Side-chain swaps in a minibinder against an FR47-like protein

The target is a bacterial FR47-like protein, possibly a single domain of it: MIKTLTLDEIEKYKGEMAKIYKEVFKSDDFSANFLITRIDDSLKNNIKIVGAFENEKLIGFVYGFDFLKENWWAMQVDSQLPKGIDWYKNTFELNELAVLENYQGKGYGKKLMKCLIENLGNDKILLSTKKFNNDKIINFYHKLGFEDLVNPFEYPNGDYETSIILCFKK

The starting design is a 68-residue minibinder: MSKKSRELLELVIEMPIVYDESEDKLRNDDDLSGSEIAELLQLKDYIVYQIPITTERLIEQLKKDAKQ

Predicted structure:
């Protein structure tokens, strides 16, 4: 089952989201608990979370929030976004997409993204991903209708990994 | 002290520690991949961004606890 979480369901499941994050990204306890803080901070930014469930257990999620000038990622990308569009009007930034390893390759990532796209009020979605050694993920977003907005994208900290900014327009 | 205050306090305490551990790893671990290096650098920069935000949330929660 795929569904957009209510505010009460976000509170109920954010601990499980942190556990999924830890498993999928092989992170430590700090990074997993920090996800909970990122979710709580985003409540004021019109957060949207879509959950994937098997047997009433959360097995995957996607979330993001409104793309606002004061946000961390917005500050990183702002200077390189194409001019002539007000990117801070009706734009959503996608923050995390995770599916438990045992449930990967079964279409849950696609279902999560389609549910998010169908239920968003925003008319644009932005994300970034690694440019190199990442063709599977880039192709996943391309097949959903995302297009390259900035390629290559170099973060202001030049030591960060070369990336691509992708955009979906509804 | 409420559960929420304890959780926020733990994060505020851990952020400088994780920052320093990440810096030590970047300096001393010769086996890091390019992706691992990029992730550690992003984590360090994000921690700097988050310290004042998380600290203010802790202070606000402590004020709420004191009113209860």
């Amino acid at each position: 089952m795929i569904k957009t979480l209510t505010l009460d369901e976000i509170e109920k499941y954010k601990g499980e989201m942190a556990k999924i994050y830890k498993e999928v990204f092989k992170s430590d306890d700090f990074s997993a608990n920090f996800l909970i803080t990122r979710i709580d901070d985003s409540l004021k930014n019109n957060i949207k979370i879509v959950g994937a469930f098997e047997n009433e257990k959360l097995i995957g999620f996607v979330y993001g929030f409104d793309f606002l000038k004061e946000n961390w990622w917005a500050m990183q990308v702002d200077s390189q976004l194409p001019k002539g569009i007000d990117w801070y009007k009706n734009t959503f930034e996608l923050n995390e997409l995770a599916v438990l390893e045992n449930y990967q390759g079964k279409g849950y990532g696609k279902k999560l993204m389609k549910c998010l796209i169908e239920n968003l009020g925003n008319d644009k979605i932005l994300l970034s991903t690694k440019k190199f050694n990442n063709d599977k993920i880039i192709n996943f977003y391309h097949k959903l209708g995302f297009e390259d907005l900035v390629n290559p994208f170099e973060y202001p900290n030049g030591d960060y990994e070369t990336s691509i900014i992708l955009c979906f327009k509804k | 002290m409420s559960k929420k205050s304890r959780e926020l306090l733990e994060l505020v305490i851990e952020m400088p520690i994780v920052y320093d551990e990440s810096e030590d790893k970047l300096r001393n671990d010769d086996d890091l991949s390019g992706s691992e290096i990029a992730e550690l650098l992003q984590l360090k920069d994000y921690i700097v961004y988050q310290i004042p935000i998380t600290t203010e949330r802790l202070i606000e929660q402590l004020k709420k606890d004191a009113k209860q």

Every structure and every effect on binding described here comes from computation, and none has been measured in an experiment.

Design 1. Threonine in place of Val18, in the binder's first helix, is predicted to be deleterious. Threonine has much the same shape as valine but trades a methyl group for a hydroxyl. Neither version settles into a reliable position on the target, so contacts cannot explain the loss. The starting design remains the running best.

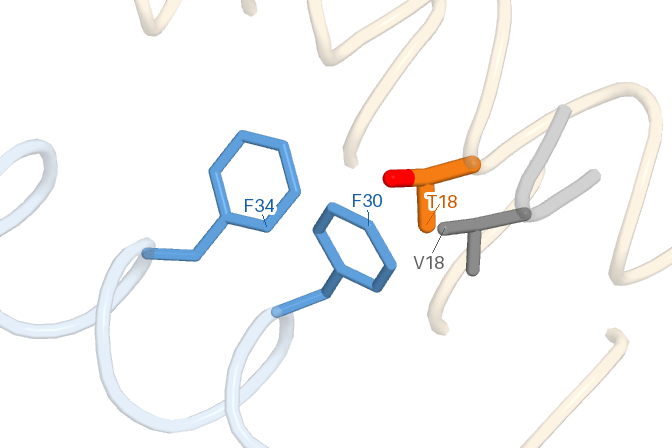
Threonine in place of Val18, with the target's Phe30 and Phe34; in the close-ups the old side chain is gray, the new one orange and the target's residues blue. Dashes in these pictures mark polar contacts in a single prediction; only those that persist from model to model count as bonds in the text.

Design 2. Methionine in place of Val18, tyrosine in place of Leu43, glycine in place of Ile53 and methionine in place of Arg57 are together expected to reduce affinity. The last three lie in the second helix, which glycine could loosen. The binder's placement is still uncertain, however, so no swap can be singled out, and none is kept.

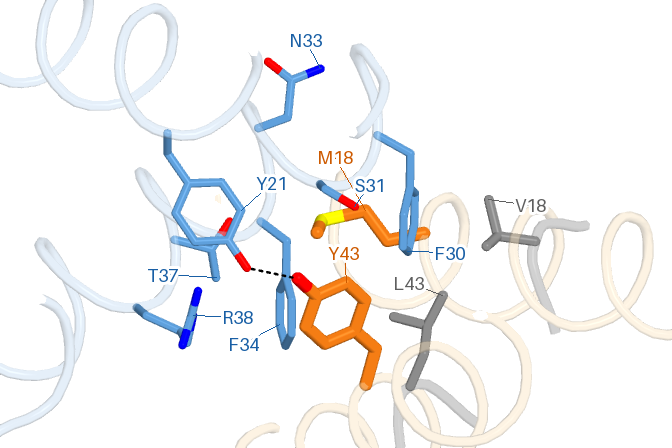
Tyrosine in place of Leu43 and methionine in place of Val18, with target residues including Phe30, Phe34 and Arg38.

Design 3. With lysine in place of Gly34 and isoleucine in place of Gln42, both in the second helix, the modelled interface improves. The binder now takes a defined position, with Ile42 against the target's Tyr160 and Lys34 making no lasting contact. A branched hydrocarbon suits the face of an aromatic ring, so isoleucine is the likelier contributor, though the swaps are not tested separately. This becomes the running best.

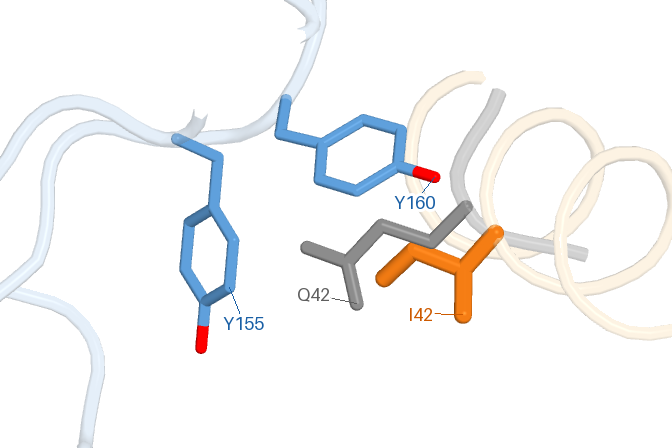
Isoleucine in place of Gln42, with the target's Tyr155 and Tyr160.

Design 4. Isoleucine in place of Val18 and threonine in place of Ser35 give a predicted loss. In the running best, Val18 rests on the target's Phe30 and Ser35 hydrogen-bonds to the target's Glu161. Each swap keeps the chemistry and adds one carbon, yet the binding geometry becomes uncertain. One of these sites may have little spare room, and both swaps are dropped.

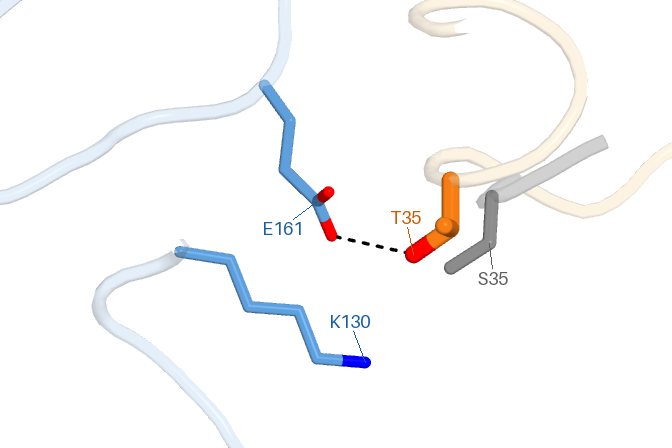
Threonine in place of Ser35, with the target's Lys130 and Glu161.

Design 5. Isoleucine in place of Leu8, phenylalanine in place of Leu11, glycine in place of Lys34 and lysine in place of Leu41 are predicted to stabilize the complex. Leu11, in the first helix, touches the target's Phe34 and Thr37, and phenylalanine extends that coverage to Phe30 and Asn33. A broad ring plausibly suits this aromatic patch, though the credit cannot be divided. Binder positions 8 and 34 make no consistent contact, and Lys41 only grazes the target's Asp159, whereas leucine lay against both Asp159 and Tyr160.

Elsewhere, the binder's Ile42, Ile53 and Thr54 gain contact with the target's Trp72, Asp41 and Thr37, respectively. Its Met15 leaves the target's Phe34, and its Ala38 leaves Glu161. All four swaps enter the running best, which restores the original Gly34.

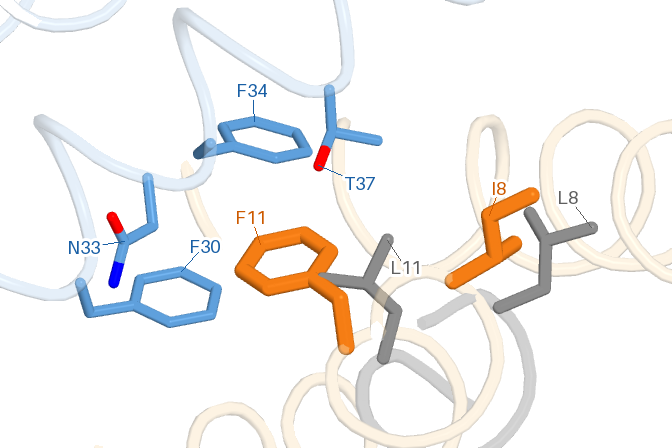
Phenylalanine in place of Leu11 and isoleucine in place of Leu8, with the target's Phe30, Asn33, Phe34 and Thr37.

Design 6. A large predicted loss follows from aspartate in place of Phe11, glycine in place of Val18, serine in place of Leu43 and tyrosine in place of Asp45. The first three remove hydrophobic side chains from the target's Phe30 and Phe34 patch, while Asp45 only brushes the target's Trp72 and Asn157. The binder no longer docks reliably, probably because small or charged residues cannot cover those rings. The set is discarded.

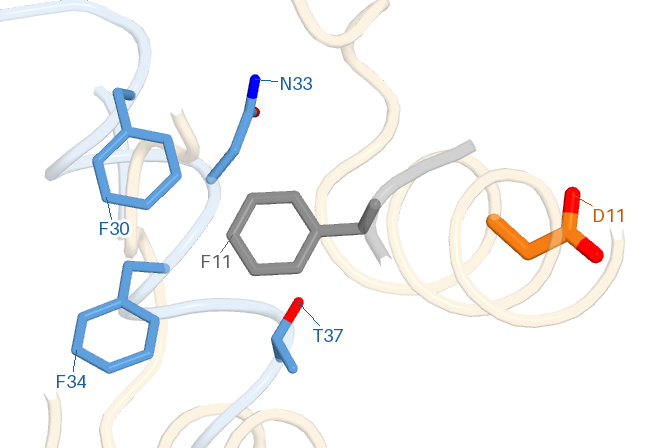
Aspartate in place of Phe11, laid onto the earlier design's pose, with the target's Phe30, Asn33, Phe34 and Thr37.

Design 7. Methionine in place of Gln50, in the second helix, is expected to reduce affinity sharply. Glutamine lies against the target's Phe34 and hydrogen-bonds to its Asp41. Methionine is similar in length but cannot donate that bond, and the model no longer places the binder with any certainty. Since this is the only swap, the amide appears to matter, and Gln50 stays.

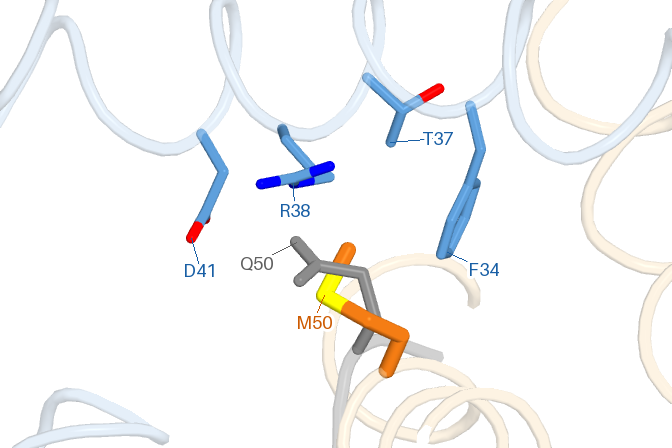
Methionine in place of Gln50, with the target's Phe34, Thr37, Arg38 and Asp41.

Design 8. The modelled interface deteriorates badly with lysine in place of Glu14, glutamine in place of Met15, serine in place of Lys41 and glycine in place of Asp45. Glu14 and Met15 both lean on the target's Phe30, whereas Lys41 and Asp45 make only glancing contact with target loops. The variant has no dependable binding position. Altered cover for Phe30 or a glycine within the second helix could be responsible, and nothing is carried forward.

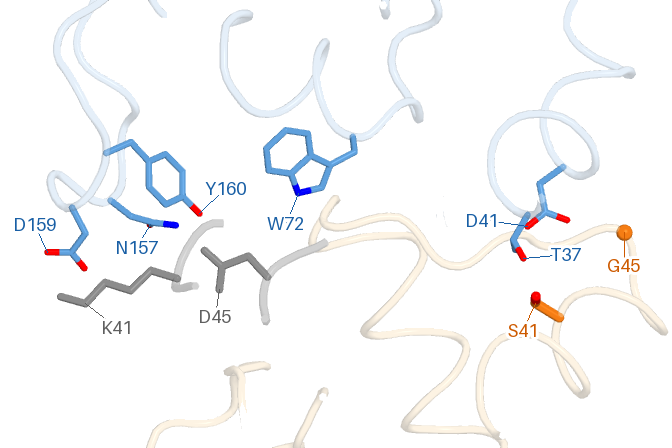
Glycine in place of Asp45 and serine in place of Lys41, laid onto the earlier design's pose, with target residues including Trp72, Asn157 and Asp159.

Design 9. Glutamate in place of Met15 and asparagine in place of Tyr46 are predicted to destabilize the complex severely. Met15 covers the target's Phe30, and Tyr46 spans the target's Phe34, Arg38 and Trp72. After the swaps, the docking is unresolved. A carboxylate is a poor partner for a phenyl ring, and asparagine is probably too short to bridge what tyrosine does, so either could be at fault. Both are rejected.

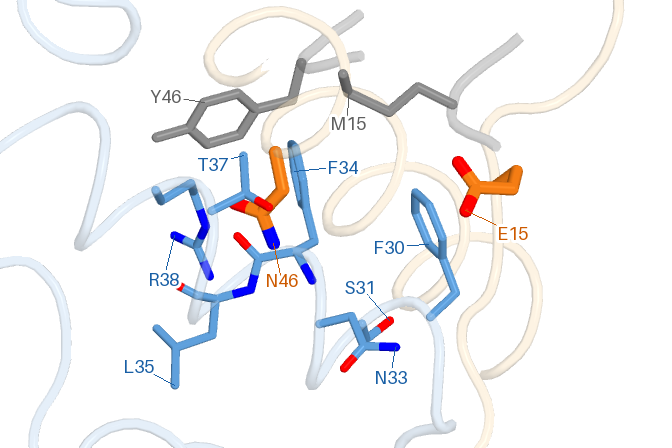
Asparagine in place of Tyr46 and glutamate in place of Met15, laid onto the earlier design's pose, with target residues including Phe30, Phe34 and Arg38.

Design 10. Leucine in place of Ile53 is expected to enhance affinity. Both side chains sit against the target's Asp41, so the local contact does not explain the gain, although the binder's Met15 recovers its contact with the target's Phe34. Leucine branches farther from the backbone and generally fits a helix better, which may help the binder seat itself. This is the new running best.

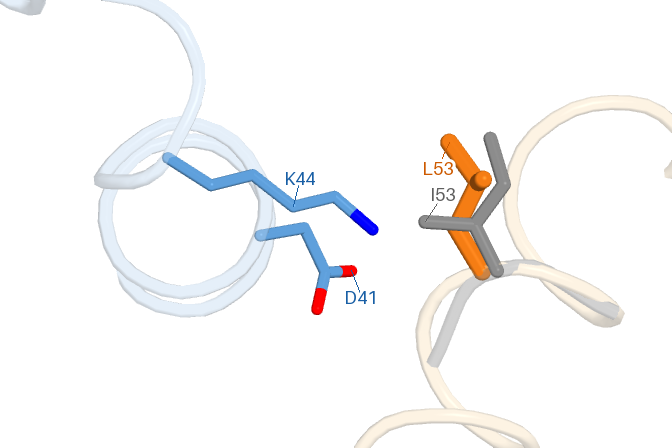
Leucine in place of Ile53, with the target's Asp41 and Lys44.

Design 11. Tryptophan in place of Tyr46 is predicted to be strongly deleterious. The larger ring reaches the same target residues, Phe34, Arg38 and Trp72, but other contacts change. The binder's Leu43 comes off the target's Phe30, and at the target's Asp41, Leu53 loses contact while Arg57 gains it. The extra bulk may nudge the second helix out of its preferred fit, so tyrosine is retained.

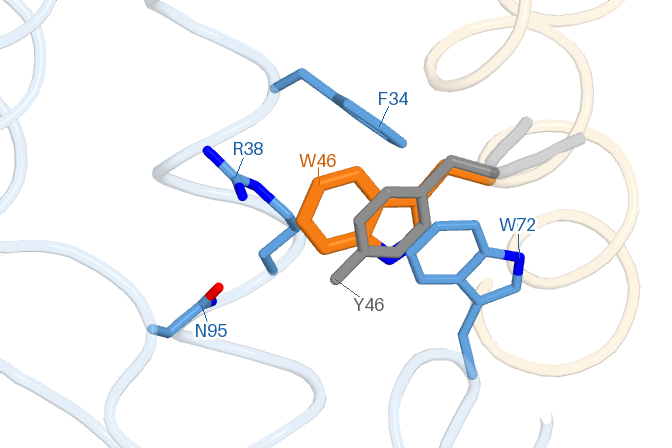
Tryptophan in place of Tyr46, with the target's Phe34, Arg38, Trp72 and Asn95.

Design 12. Methionine in place of Gln50, now in the binder carrying Leu53, again gives a large predicted loss. This time the binder stays docked, with methionine touching the target's Phe34, Thr37, Arg38 and Asp41. The hydrogen bond to Asp41 is gone, though, and the binder's Phe11 and Leu53 part from the target's Phe30 and Asp41, respectively. Wider nonpolar contact apparently cannot replace a well-placed polar bond. The running best keeps glutamine.

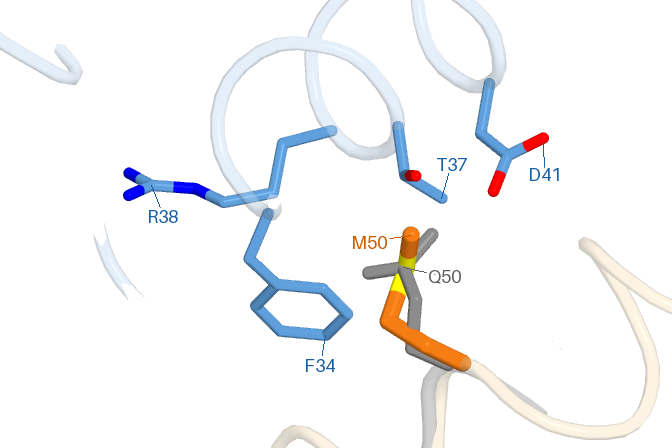
Methionine in place of Gln50, with the target's Phe34, Thr37, Arg38 and Asp41.

Design 13. Leucine in place of Lys41 and glutamate in place of Tyr49 are expected to reduce affinity. In the running best, Lys41 touches the target's Tyr160 and forms a salt bridge with its Asp159. Tyr49 hydrogen-bonds to the backbone of the target's Glu70 and Trp72 and nestles against Asn71, Trp72 and Met75. The variant docks differently, with Leu41 against the target's Trp72, Tyr155 and Tyr160 and Glu49 making no sustained contact. Losing the tyrosine's hold on that loop is a plausible cause, and neither swap is kept.

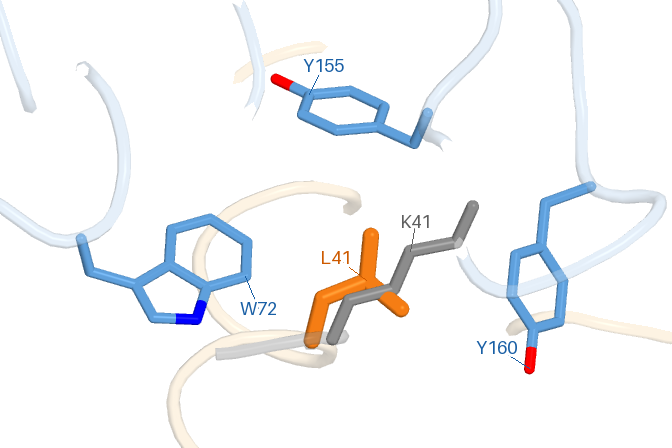
Leucine in place of Lys41, with the old binder laid onto the new pose and the target's Trp72, Tyr155 and Tyr160.

Design 14. Lysine in place of Pro16 is predicted to be beneficial. Neither residue keeps contact with the target, so the effect is presumably indirect: proline lacks the backbone NH used in helical hydrogen bonding, and lysine may let the first helix form more regularly. The binder's Glu39 gains contact with the target's Tyr160, while Lys41 loses its salt bridge and Leu43 leaves the target's Phe30 and Phe34. Those contacts are evidently dispensable here, and this becomes the running best.

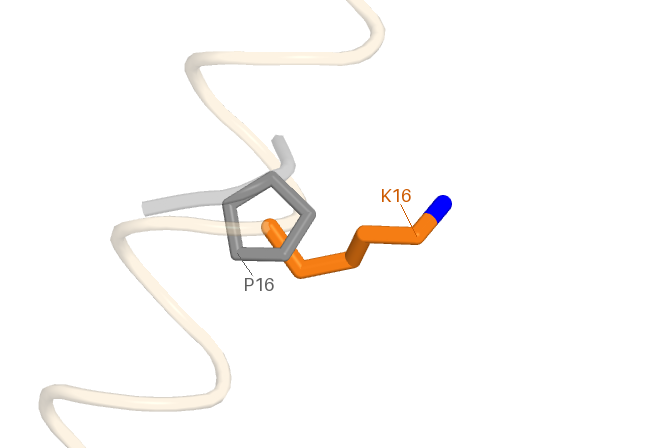
Lysine in place of Pro16, with no target residue close enough to be drawn.

Design 15. With serine in place of Glu39, glutamine in place of Ile42, methionine in place of Lys44 and methionine in place of Gln50, the modelled interface deteriorates markedly. Ser39 and Gln42 both give up the target's Tyr160, although Gln42 keeps Trp72 and reaches Asp159. Binder position 44 stays clear of the target. Met50 again lacks the hydrogen bond to the target's Asp41, from which Leu53 also withdraws, while the binder's Ala38 picks up the target's Gly158. Met50 alone could account for the loss, and uncovering Tyr160 may add to it. The set is dropped.

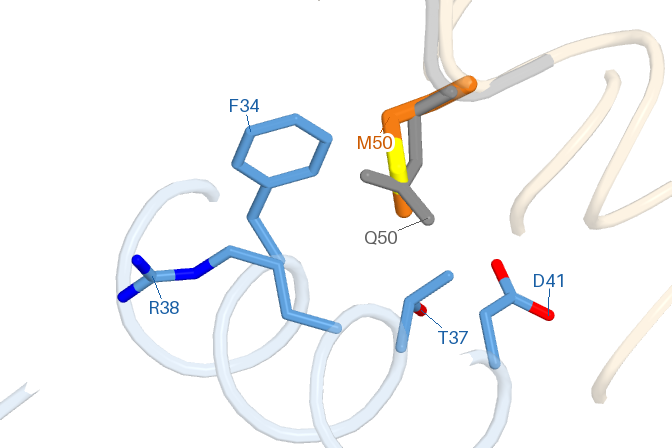
Methionine in place of Gln50, with the target's Phe34, Thr37, Arg38 and Asp41.

Design 16. Leucine in place of Met15, proline in place of Tyr49, arginine in place of Gln50 and aspartate in place of Thr54 are predicted to destabilize the complex greatly. Met15 covers the target's Phe30 and Phe34, Tyr49 holds the target loop around Trp72, and both Gln50 and Thr54 hydrogen-bond to the target's Asp41. The variant finds no trustworthy position. Proline may distort the second helix, and Asp54 would bring a negative charge up to another. The running best is unchanged.

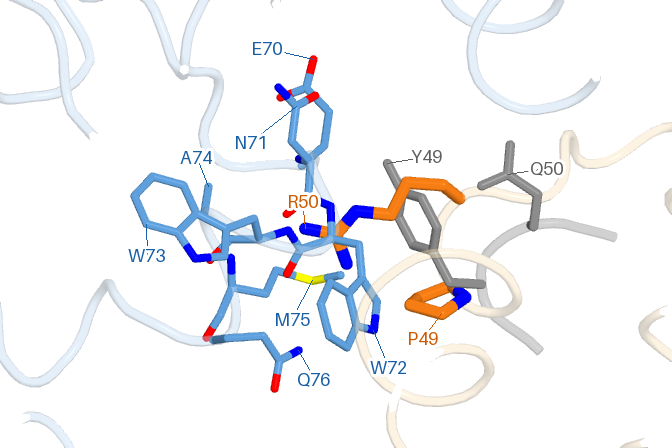
Proline in place of Tyr49 and arginine in place of Gln50, laid onto the earlier design's pose, with target residues Glu70 through Gln76.

Design 17. Arginine in place of Glu39 brings a predicted loss. Glutamate lies against the target's Tyr160, while arginine makes no lasting contact, and a new hydrogen bond from the binder's Asp45 to the target's Asn157 does not compensate. Serine also failed to hold Tyr160, so glutamate may have the right reach, though length and charge cannot be separated here. Glu39 stays.

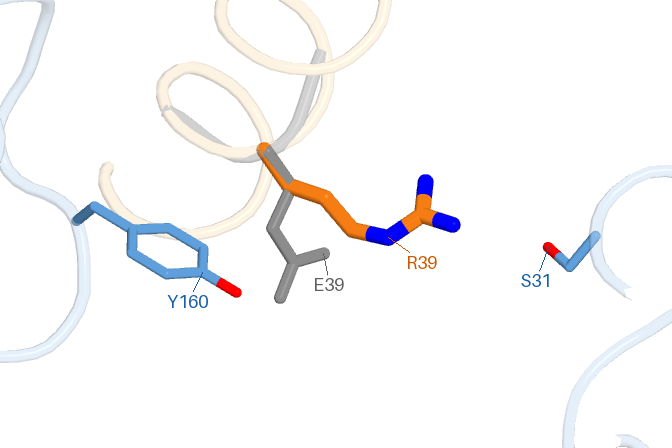
Arginine in place of Glu39, with the target's Ser31 and Tyr160.

Design 18. Leucine in place of Phe11, arginine in place of Glu14, alanine in place of Tyr49 and isoleucine in place of Leu53 are expected to reduce affinity substantially. The binder slides, taking Leu11 and Met15 off the aromatic patch and onto the target's Asp41, with Leu11 also touching Asp40. Arg14 trades the target's Phe30 for a hydrogen bond to Thr37 and a salt bridge with Asp40, while the binder's Val18 and Glu21 move onto the target's Phe34 and Phe30. Ala49 merely skims the target's Trp72, and Ile53 and Glu39 lose their contacts. The new polar bonds seem a poor exchange for two aromatic anchors, and the swaps are not adopted.

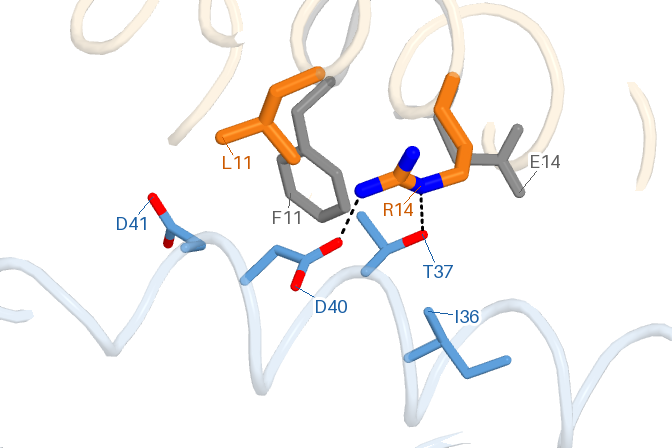
Leucine in place of Phe11 and arginine in place of Glu14, with the old binder laid onto the new pose and the target's Ile36, Thr37, Asp40 and Asp41.

The best overall is design 14, which differs from the start by carrying Ile8, Phe11, Lys16, Lys41, Ile42 and Leu53. It has a confidently modelled interface and is predicted to bind far better than the starting design.

Its sequence is: MSKKSREILEFVIEMKIVYDESEDKLRNDDDLSGSEIAELKILKDYIVYQIPLTTERLIEQLKKDAKQ

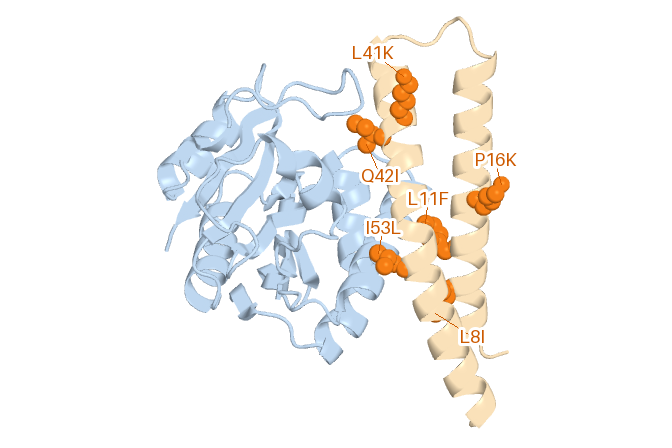
The whole final complex, with the target in pale blue, the binder in pale orange and the side chains that differ from the start as orange spheres.

For this target, the predictions favor largely hydrophobic cover over Phe30 and Phe34, supplied by the binder's Phe11, Met15, Val18 and Ile47, with Glu14 alongside. They also favor tyrosine at two binder positions: Tyr46 bridges the target's Phe34, Arg38 and Trp72, and Tyr49 combines ring contact with hydrogen bonds to the backbone at the target's Glu70 and Trp72. Around the target's Tyr160, the preferred binder residues are a small Ala38, Glu39 and a nonpolar Ile42.

The target's Asp40 and Asp41 call for polar partners. The binder's Gln50 and Thr54 hydrogen-bond to Asp41, Arg57 forms salt bridges with both aspartates, and Leu53 sits beside Asp41. Away from the interface, the predictions prefer a helix-friendly lysine to proline at binder position 16.

The clearest things to avoid in the binder, each tested alone, are methionine at position 50, tryptophan at 46 and arginine at 39. Combined swaps also argue, less directly, against small or charged replacements for the hydrophobic residues over the target's phenylalanines, and against giving up either tyrosine.